# Side-chain requirements of a minibinder against a gp53-like domain

The target, from a gp53-like domain-containing protein of Enterobacteriaceae, has the sequence: MAAFDAQLALIGYAKEPSGLIRQWVGGNTGGMVPGEAKVIELPFPFPSGILAVVPYTGALAPGFSASVGIKWSGKNQITLYNSSMTTAIADYGFIAYGR

The starting design is a 77-residue minibinder: DFLRNRRPTPRQGIRALRRNARIARRAGNRDAEDVFRAVADIVREMVEGGDSEGIVFSFVMSVKDLIRYLRSIIANQ

Predicted starting complex, target first:
């Protein structure tokens, strides 16, 4: 996999005609052990705020999909949690939607 | 072979996401409508992009579970 290109492709945003904004951030942060949390700042704050955050992985292990917790605060901050009791997370990301 | 029979194809998932956007529109929930439509577009982009070298995006949940999740956080408010 072209990890550098993938990480660059995993960071960006798009504006919909409706005004909805989509921002995505990804990357290998050296992993998250079970129970660890990471605070991730978006490239820029949403003008009005975050509506939804959808997690995804860039490299799947079958057991990973059930184990990512997400919270957000303010207009630019996402917290990811490795909710697995046993499995480390490597390639993770999310897509944030807001206005 | 047997995919737990509850797992839609990607195109079926796109249609279901768009249906949920229309339901949200009828309910006057513009934020939910816009989010469901945007997510359907992302799924479509993944399907049409195929296996681009070095980049494979997968949600941590099935499209069925994704729809349930989105409904719980924004559509059923």

The site lies mainly on the target's strands. Binder helix 2 crosses target Leu20, Leu51, Ile95 and Tyr97 and forms salt bridges with Arg99, while helix 3 follows the target from Ala52 to Thr57. Every structure and every effect on affinity described here is computed, not measured. Each mutant is compared with the incumbent, the best design so far.

## 1. Gly54Pro

Binder Gly54, in helix 3, has no consistent target contact. With proline here, predicted affinity decreases sharply, and the complex cannot be modelled reliably. Proline lacks an amide hydrogen and restricts the backbone, so it probably distorts the helix.

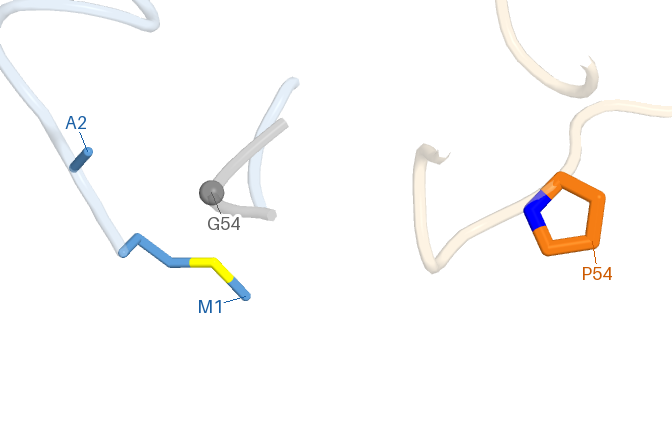
Gly54Pro overlaid on the incumbent's pose near target Met1 and Ala2, with the old residue gray, the new orange and the target blue. These views use one predicted model apiece and draw its polar contacts as dashes; the text follows the consensus of the predictions, so the two can differ.

## 2. Val39Trp

Tryptophan replaces binder Val39, which rests against target Tyr97 from helix 2. Predicted affinity decreases greatly. No dependable binding mode emerges, suggesting that the indole is too large for the space valine fills.

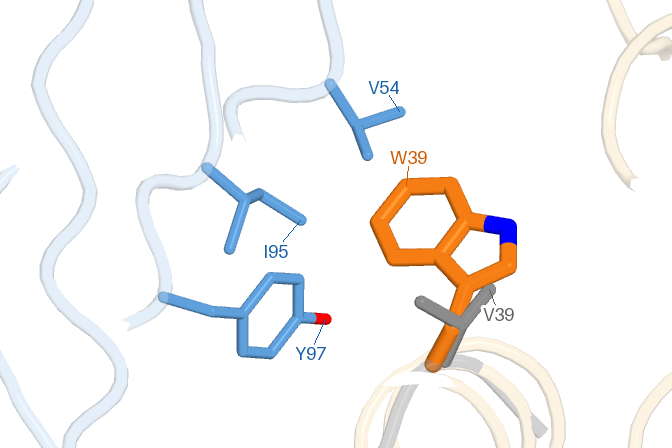
Val39Trp overlaid on the incumbent's pose, with target Val54, Ile95 and Tyr97.

## 3. Ala38Thr

Neighbouring binder Ala38, also against target Tyr97, becomes threonine. The decrease in predicted affinity is large, and the binder's placement becomes uncertain. Even a small β-branched residue may crowd this spot, and threonine also favors helices less than alanine does.

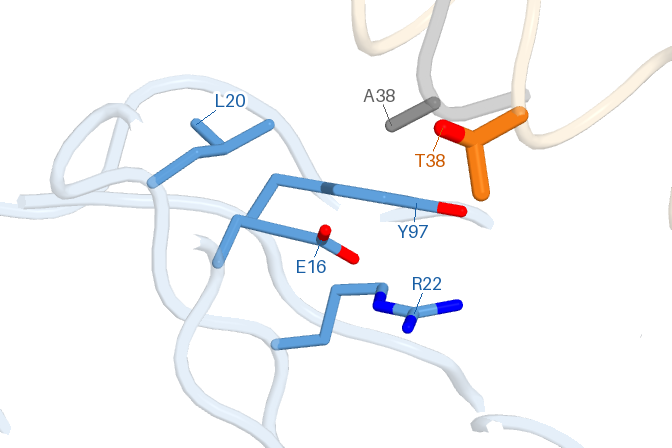
Ala38Thr with target Glu16, Leu20, Arg22 and Tyr97.

## 4. Asp31Pro

Binder Asp31 touches target Leu51 and forms a salt bridge with Arg99. Mutation to proline decreases predicted affinity steeply and leaves no credible complex. Losing the charge and straining helix 2 could both contribute.

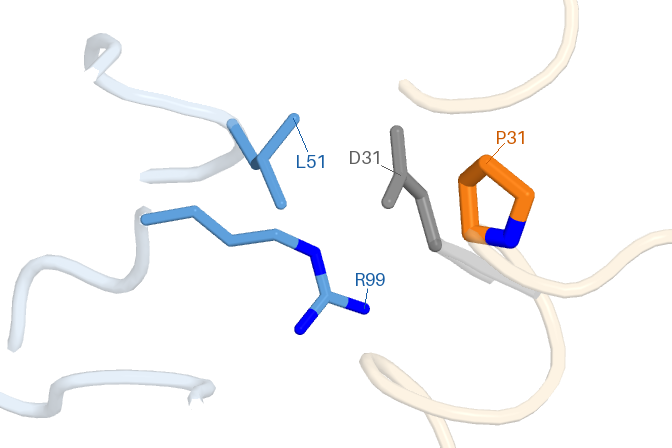
Asp31Pro overlaid on the incumbent's pose, with target Leu51 and Arg99.

## 5. Val35Glu

Glutamate replaces binder Val35, which grazes target Leu20, Leu51, Ala52 and Tyr97. Predicted affinity decreases. The binding geometry is unresolved, but burying a carboxylate among these largely nonpolar residues is likely to be costly.

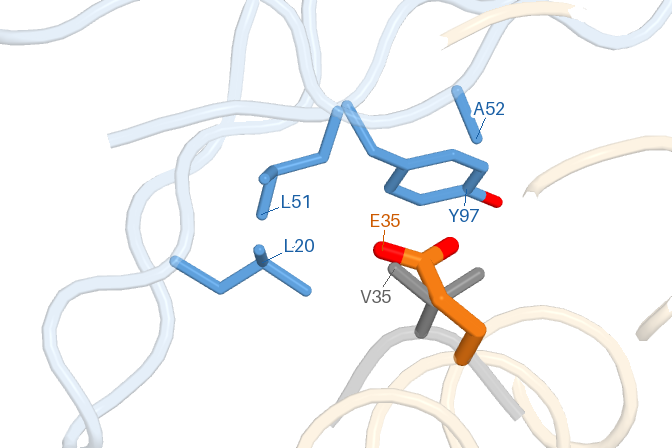
Val35Glu overlaid on the incumbent's pose, with target Leu20, Leu51, Ala52 and Tyr97.

## 6. Val35Glu and Phe57Ile

The same glutamate is paired with isoleucine at binder Phe57, which lightly contacts target Tyr56 and Thr57. Again predicted affinity decreases relative to the starting design, with no reliable placement. Phe57Ile does not rescue the glutamate, and its effect alone is unknown.

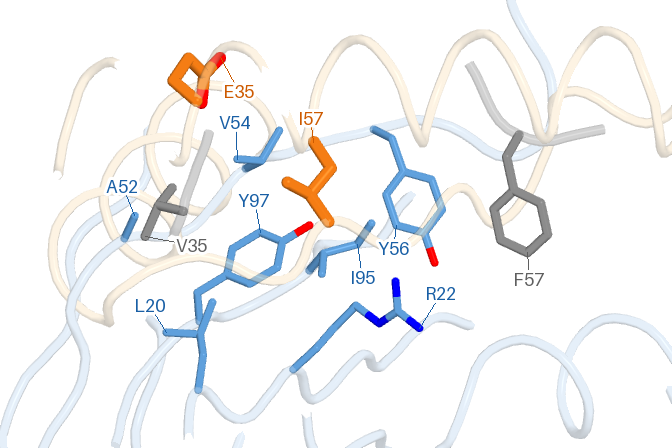
Val35Glu and Phe57Ile overlaid on the incumbent's pose, with target residues including Leu20, Tyr56 and Tyr97.

## 7. Ala38Trp

Tryptophan takes the place of binder Ala38, beside target Tyr97. A large decrease in predicted affinity follows, without a well-defined complex. Taken with the threonine mutant, this suggests that helix 2 approaches too closely here for much more than a methyl group.

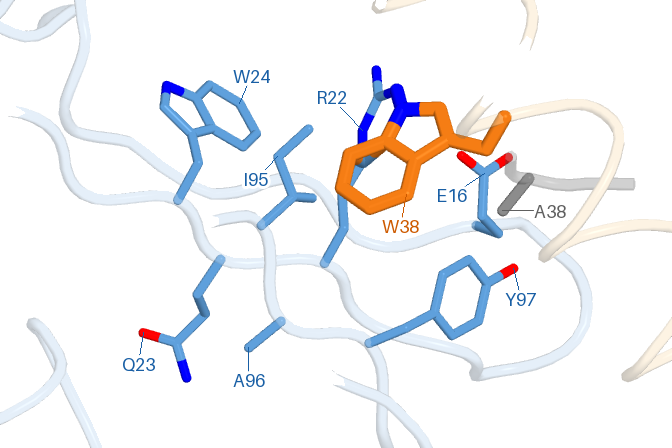
Ala38Trp with target residues including Glu16, Arg22, Trp24 and Tyr97.

## 8. Ile42Asp

Aspartate replaces binder Ile42, which lies against target Ile95 from helix 2. Predicted affinity increases greatly, and this mutant becomes the incumbent. Asp42 contacts target Arg22, Ile95 and Tyr97, forming a salt bridge with the arginine and a hydrogen bond with the tyrosine. The backbone of binder Ala38 also gains a hydrogen bond to Arg22. The carboxylate probably satisfies polar groups that isoleucine could not.

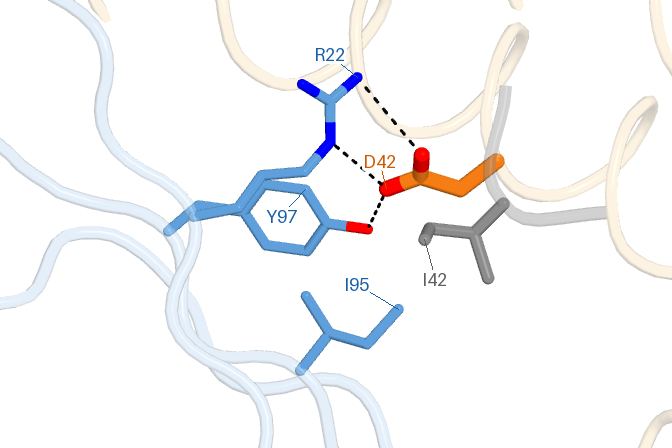
Ile42Asp with target Arg22, Ile95 and Tyr97.

## 9. Tyr69Val

Binder Tyr69, hydrogen-bonded to the backbone of target Val53, is shortened to valine. The mutation decreases predicted affinity. Val69 makes no lasting contact, and binder Ile74 loses its packing against target Leu51, so this end of helix 3 seems to need a longer reach.

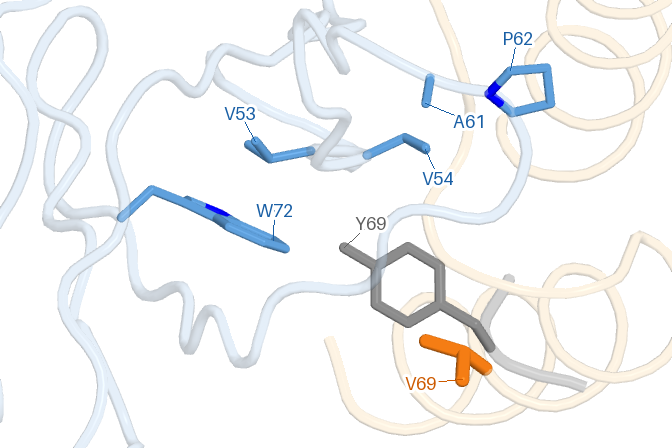
Tyr69Val with target residues including Val53, Val54 and Trp72.

## 10. Asp42Ser

Serine replaces binder Asp42, the partner of target Arg22, Ile95 and Tyr97. Predicted affinity decreases. Ser42 hydrogen-bonds to Arg22 and Tyr97, but the binder shifts and its Ala38 backbone loses the bond to Arg22. New contacts, including binder Glu45 with Arg22 and binder Met46 with Ile95, do not compensate. A charge at position 42 appears to offer more than neutral hydrogen bonds.

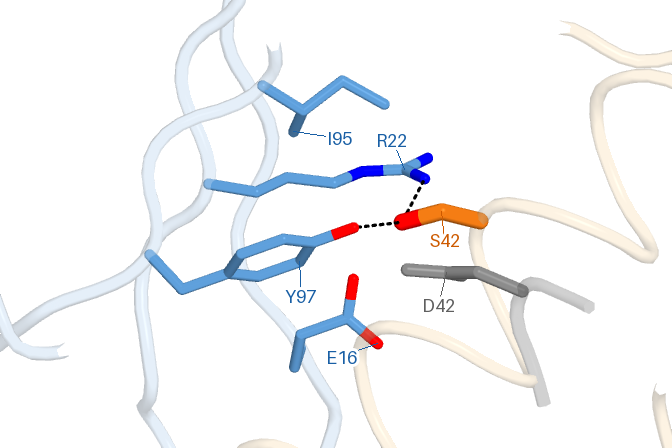
Asp42Ser with target Glu16, Arg22, Ile95 and Tyr97.

## 11. Glu53Arg

This mutation reverses the charge of binder Glu53, which brushes target Ala6. Predicted affinity is essentially unchanged, and the incumbent stays. In a shifted pose, Arg53 meets target Trp24 and binder Ile55 meets target Tyr56 and Ile95, while binder Ile74 leaves target Leu51. The added contacts bring no evident net benefit.

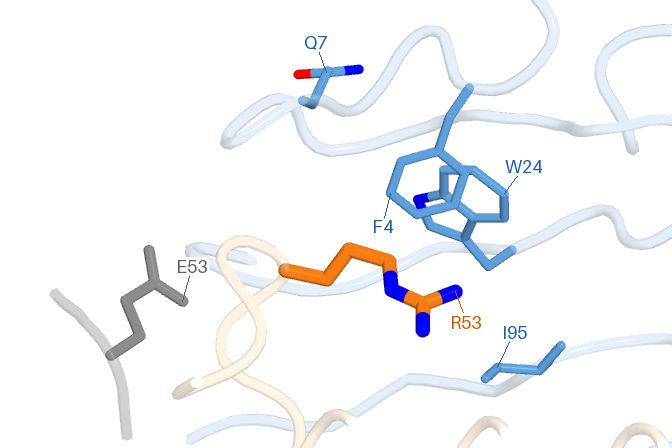
Glu53Arg with target Phe4, Gln7, Trp24 and Ile95, the old binder overlaid on the new pose.

## 12. Arg6Pro and Val60Met

Proline replaces binder Arg6, a loop residue with no regular target contact, and methionine replaces Val60, which touches target Pro55, Tyr56 and Thr57. Predicted affinity increases, and both mutations are carried forward. Met60 keeps those contacts and reaches target Val68, while Pro6 remains unengaged. Either extra packing or a stiffer loop could be responsible, since neither mutation is tested alone.

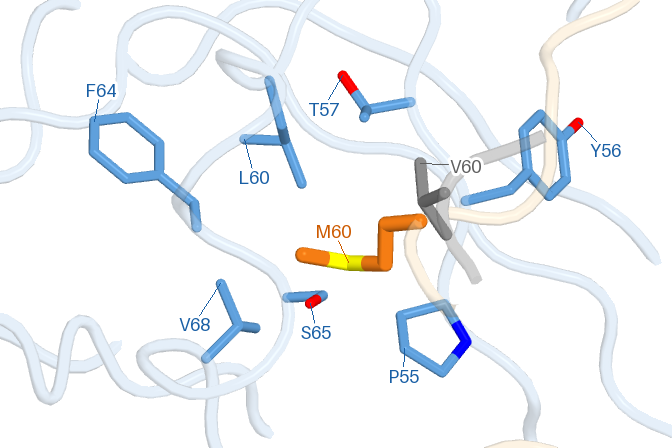
Val60Met with target residues including Pro55, Tyr56, Thr57 and Val68.

## 13. Val35Trp

Binder Val35, now packed against target Leu51, becomes tryptophan. Predicted affinity decreases markedly, and no trustworthy pose is found. As glutamate is also unfavorable, the position probably needs a side chain that is both compact and nonpolar.

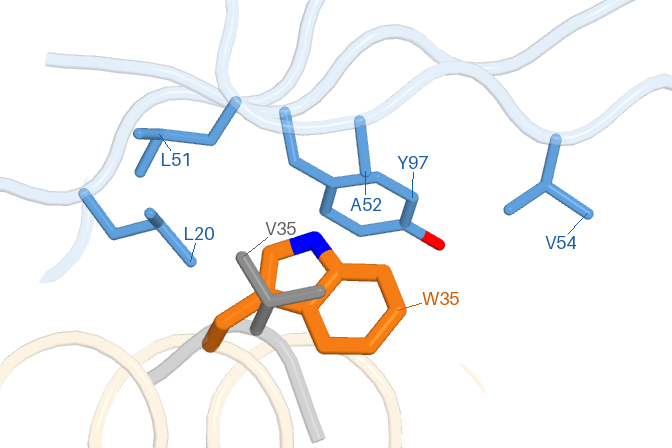
Val35Trp overlaid on the incumbent's pose, with target residues including Leu20, Leu51 and Tyr97.

## 14. Arg19Glu

Glutamate replaces binder Arg19, a helix 1 residue without a stable target partner. Predicted affinity holds level, and the mutation is not kept. Glu19 also stays clear of the target, which may explain why the charge reversal is tolerated.

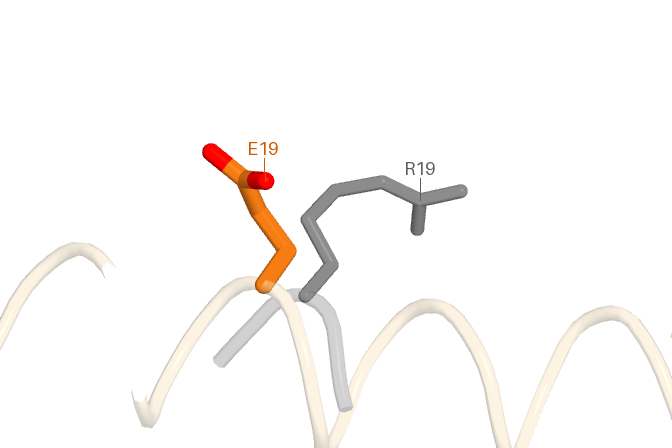
Arg19Glu, with no target residue close enough to draw.

## 15. Arg30Gln

Binder Arg30 hydrogen-bonds to the backbone of target Ser18 but sits near the like charge of target Arg99. Glutamine leaves predicted affinity about the same and is not retained. Gln30 only skims Arg99, so relief of repulsion may offset the lost bond.

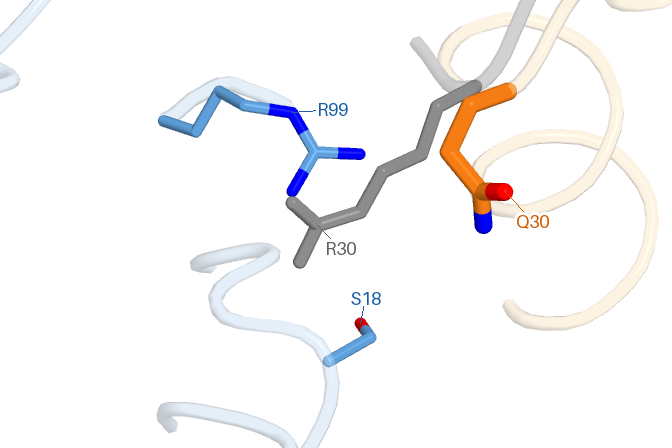
Arg30Gln with target Ser18 and Arg99.

## 16. Asp51Val

Valine replaces binder Asp51, a loop residue with no persistent target contact. Predicted affinity increases, giving a new incumbent. Val51 packs against target Leu8, and the binder shifts so that its Val35 gains packing with target Tyr97, and its Asp42 with Ile95 and Tyr97. Binder Met60 loses contact with target Tyr56, and binder Tyr69 loses its backbone hydrogen bond to target Val53. The new hydrophobic contact and closer seating of helix 2 plausibly outweigh these losses.

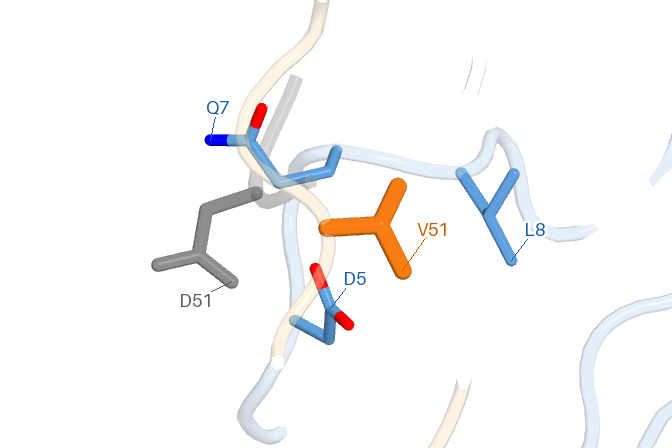
Asp51Val with target Asp5, Gln7 and Leu8, the old binder overlaid on the new pose.

## 17. Gly49Gln

Binder Gly49, which ends helix 2 without engaging the target, becomes glutamine. There is no appreciable change in predicted affinity, so glycine stays. Gln49 makes a glancing contact with target Asp5, probably too marginal to matter.

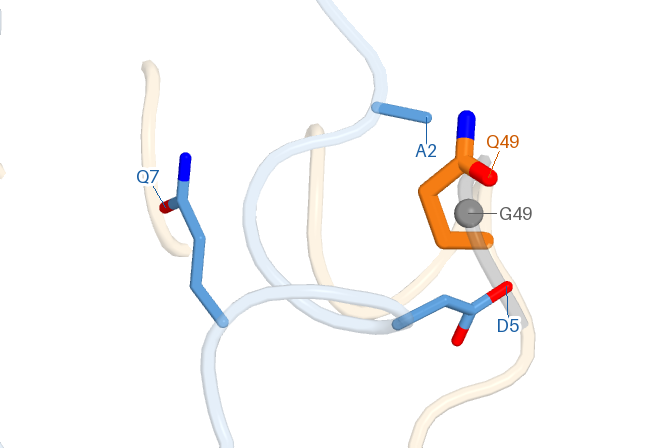
Gly49Gln with target Ala2, Asp5 and Gln7.

## 18. Phe59Tyr

This mutation adds a hydroxyl to binder Phe59, whose ring sits on target Val54, Tyr56 and Ile95. Predicted affinity remains similar, and the incumbent stands. Tyr59 preserves the packing and hydrogen-bonds to target Tyr97, while binder Ser58 loses contact with Tyr56. The bond may only repay the cost of removing water from the hydroxyl.

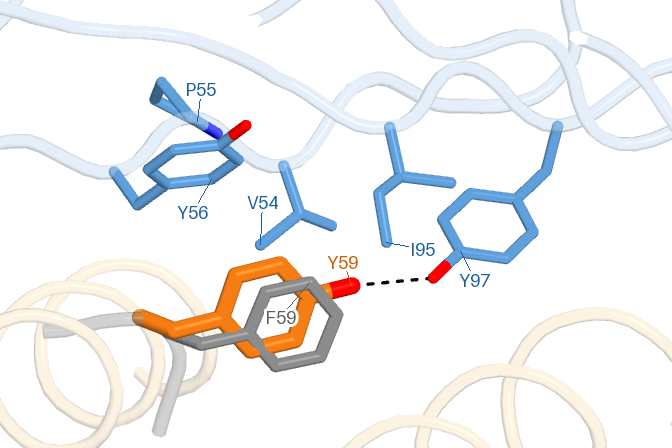
Phe59Tyr with target residues including Val54, Tyr56, Ile95 and Tyr97.

## 19. Asp42Glu and Val51Asn

Binder Asp42, which engages target Arg22, Ile95 and Tyr97, is lengthened to glutamate, and binder Val51, against target Leu8, becomes asparagine. Together they decrease predicted affinity sharply. In the shifted pose, Glu42 keeps only the Arg22 salt bridge, and Asn51 has no firm contact. The bond from binder Ala38 to Arg22 disappears, as does the packing of binder Leu66 on target Val54. An overlong acid and a polar loop residue may both contribute, but their effects cannot be separated.

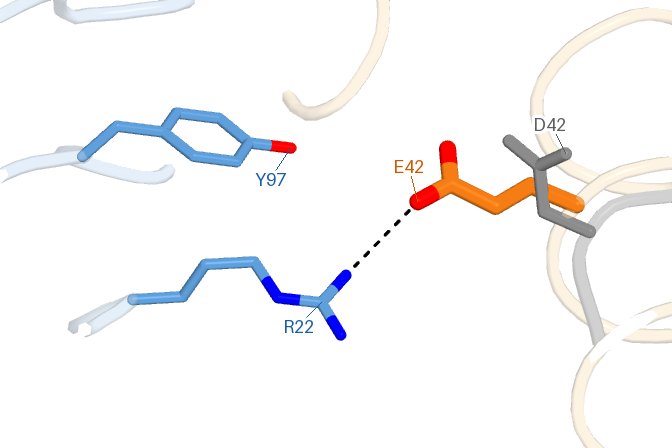
Asp42Glu with target Arg22 and Tyr97, the old binder overlaid on the new pose.

## The preferred design and what the target favors

The best design is mutant 16, which carries Arg6Pro, Ile42Asp, Asp51Val and Val60Met. Its interface is confidently modelled, and its predicted affinity is far above that of the start.

Its sequence is: DFLRNPRPTPRQGIRALRRNARIARRAGNRDAEDVFRAVADDVREMVEGGVSEGIVFSFMMSVKDLIRYLRSIIANQ

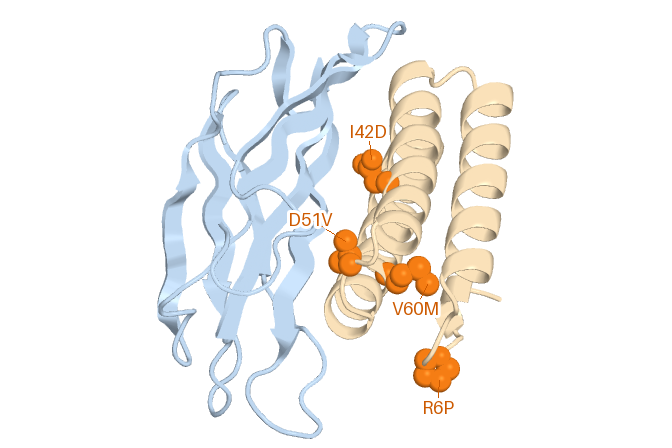
The final complex, with the target pale blue, the binder pale orange and side chains that differ from the start as orange spheres.

The predictions favor a helix 2 that combines compact side chains with well-placed acids. Binder Val35, Ala38 and Val39 fit closely around target Tyr97, while binder Asp31 and Asp34 pair with target Arg99. At binder position 42, aspartate links target Arg22 and Tyr97 and is preferred to isoleucine or serine.

Elsewhere, they favor a nonpolar residue at binder position 51, facing target Leu8, and accept either phenylalanine or tyrosine at 59. In the final model, binder Ser58 and Ser62 hydrogen-bond to the target backbone, and binder Leu66 covers target Val54. Binder Tyr69, preferred to valine, rests on target Trp72. Methionine at 60 is supported only in combination with Pro6.

The predictions argue against proline at helical binder positions 31 and 54, an acid at 35, tryptophan at 35 or 39, and enlarging Ala38 even to threonine.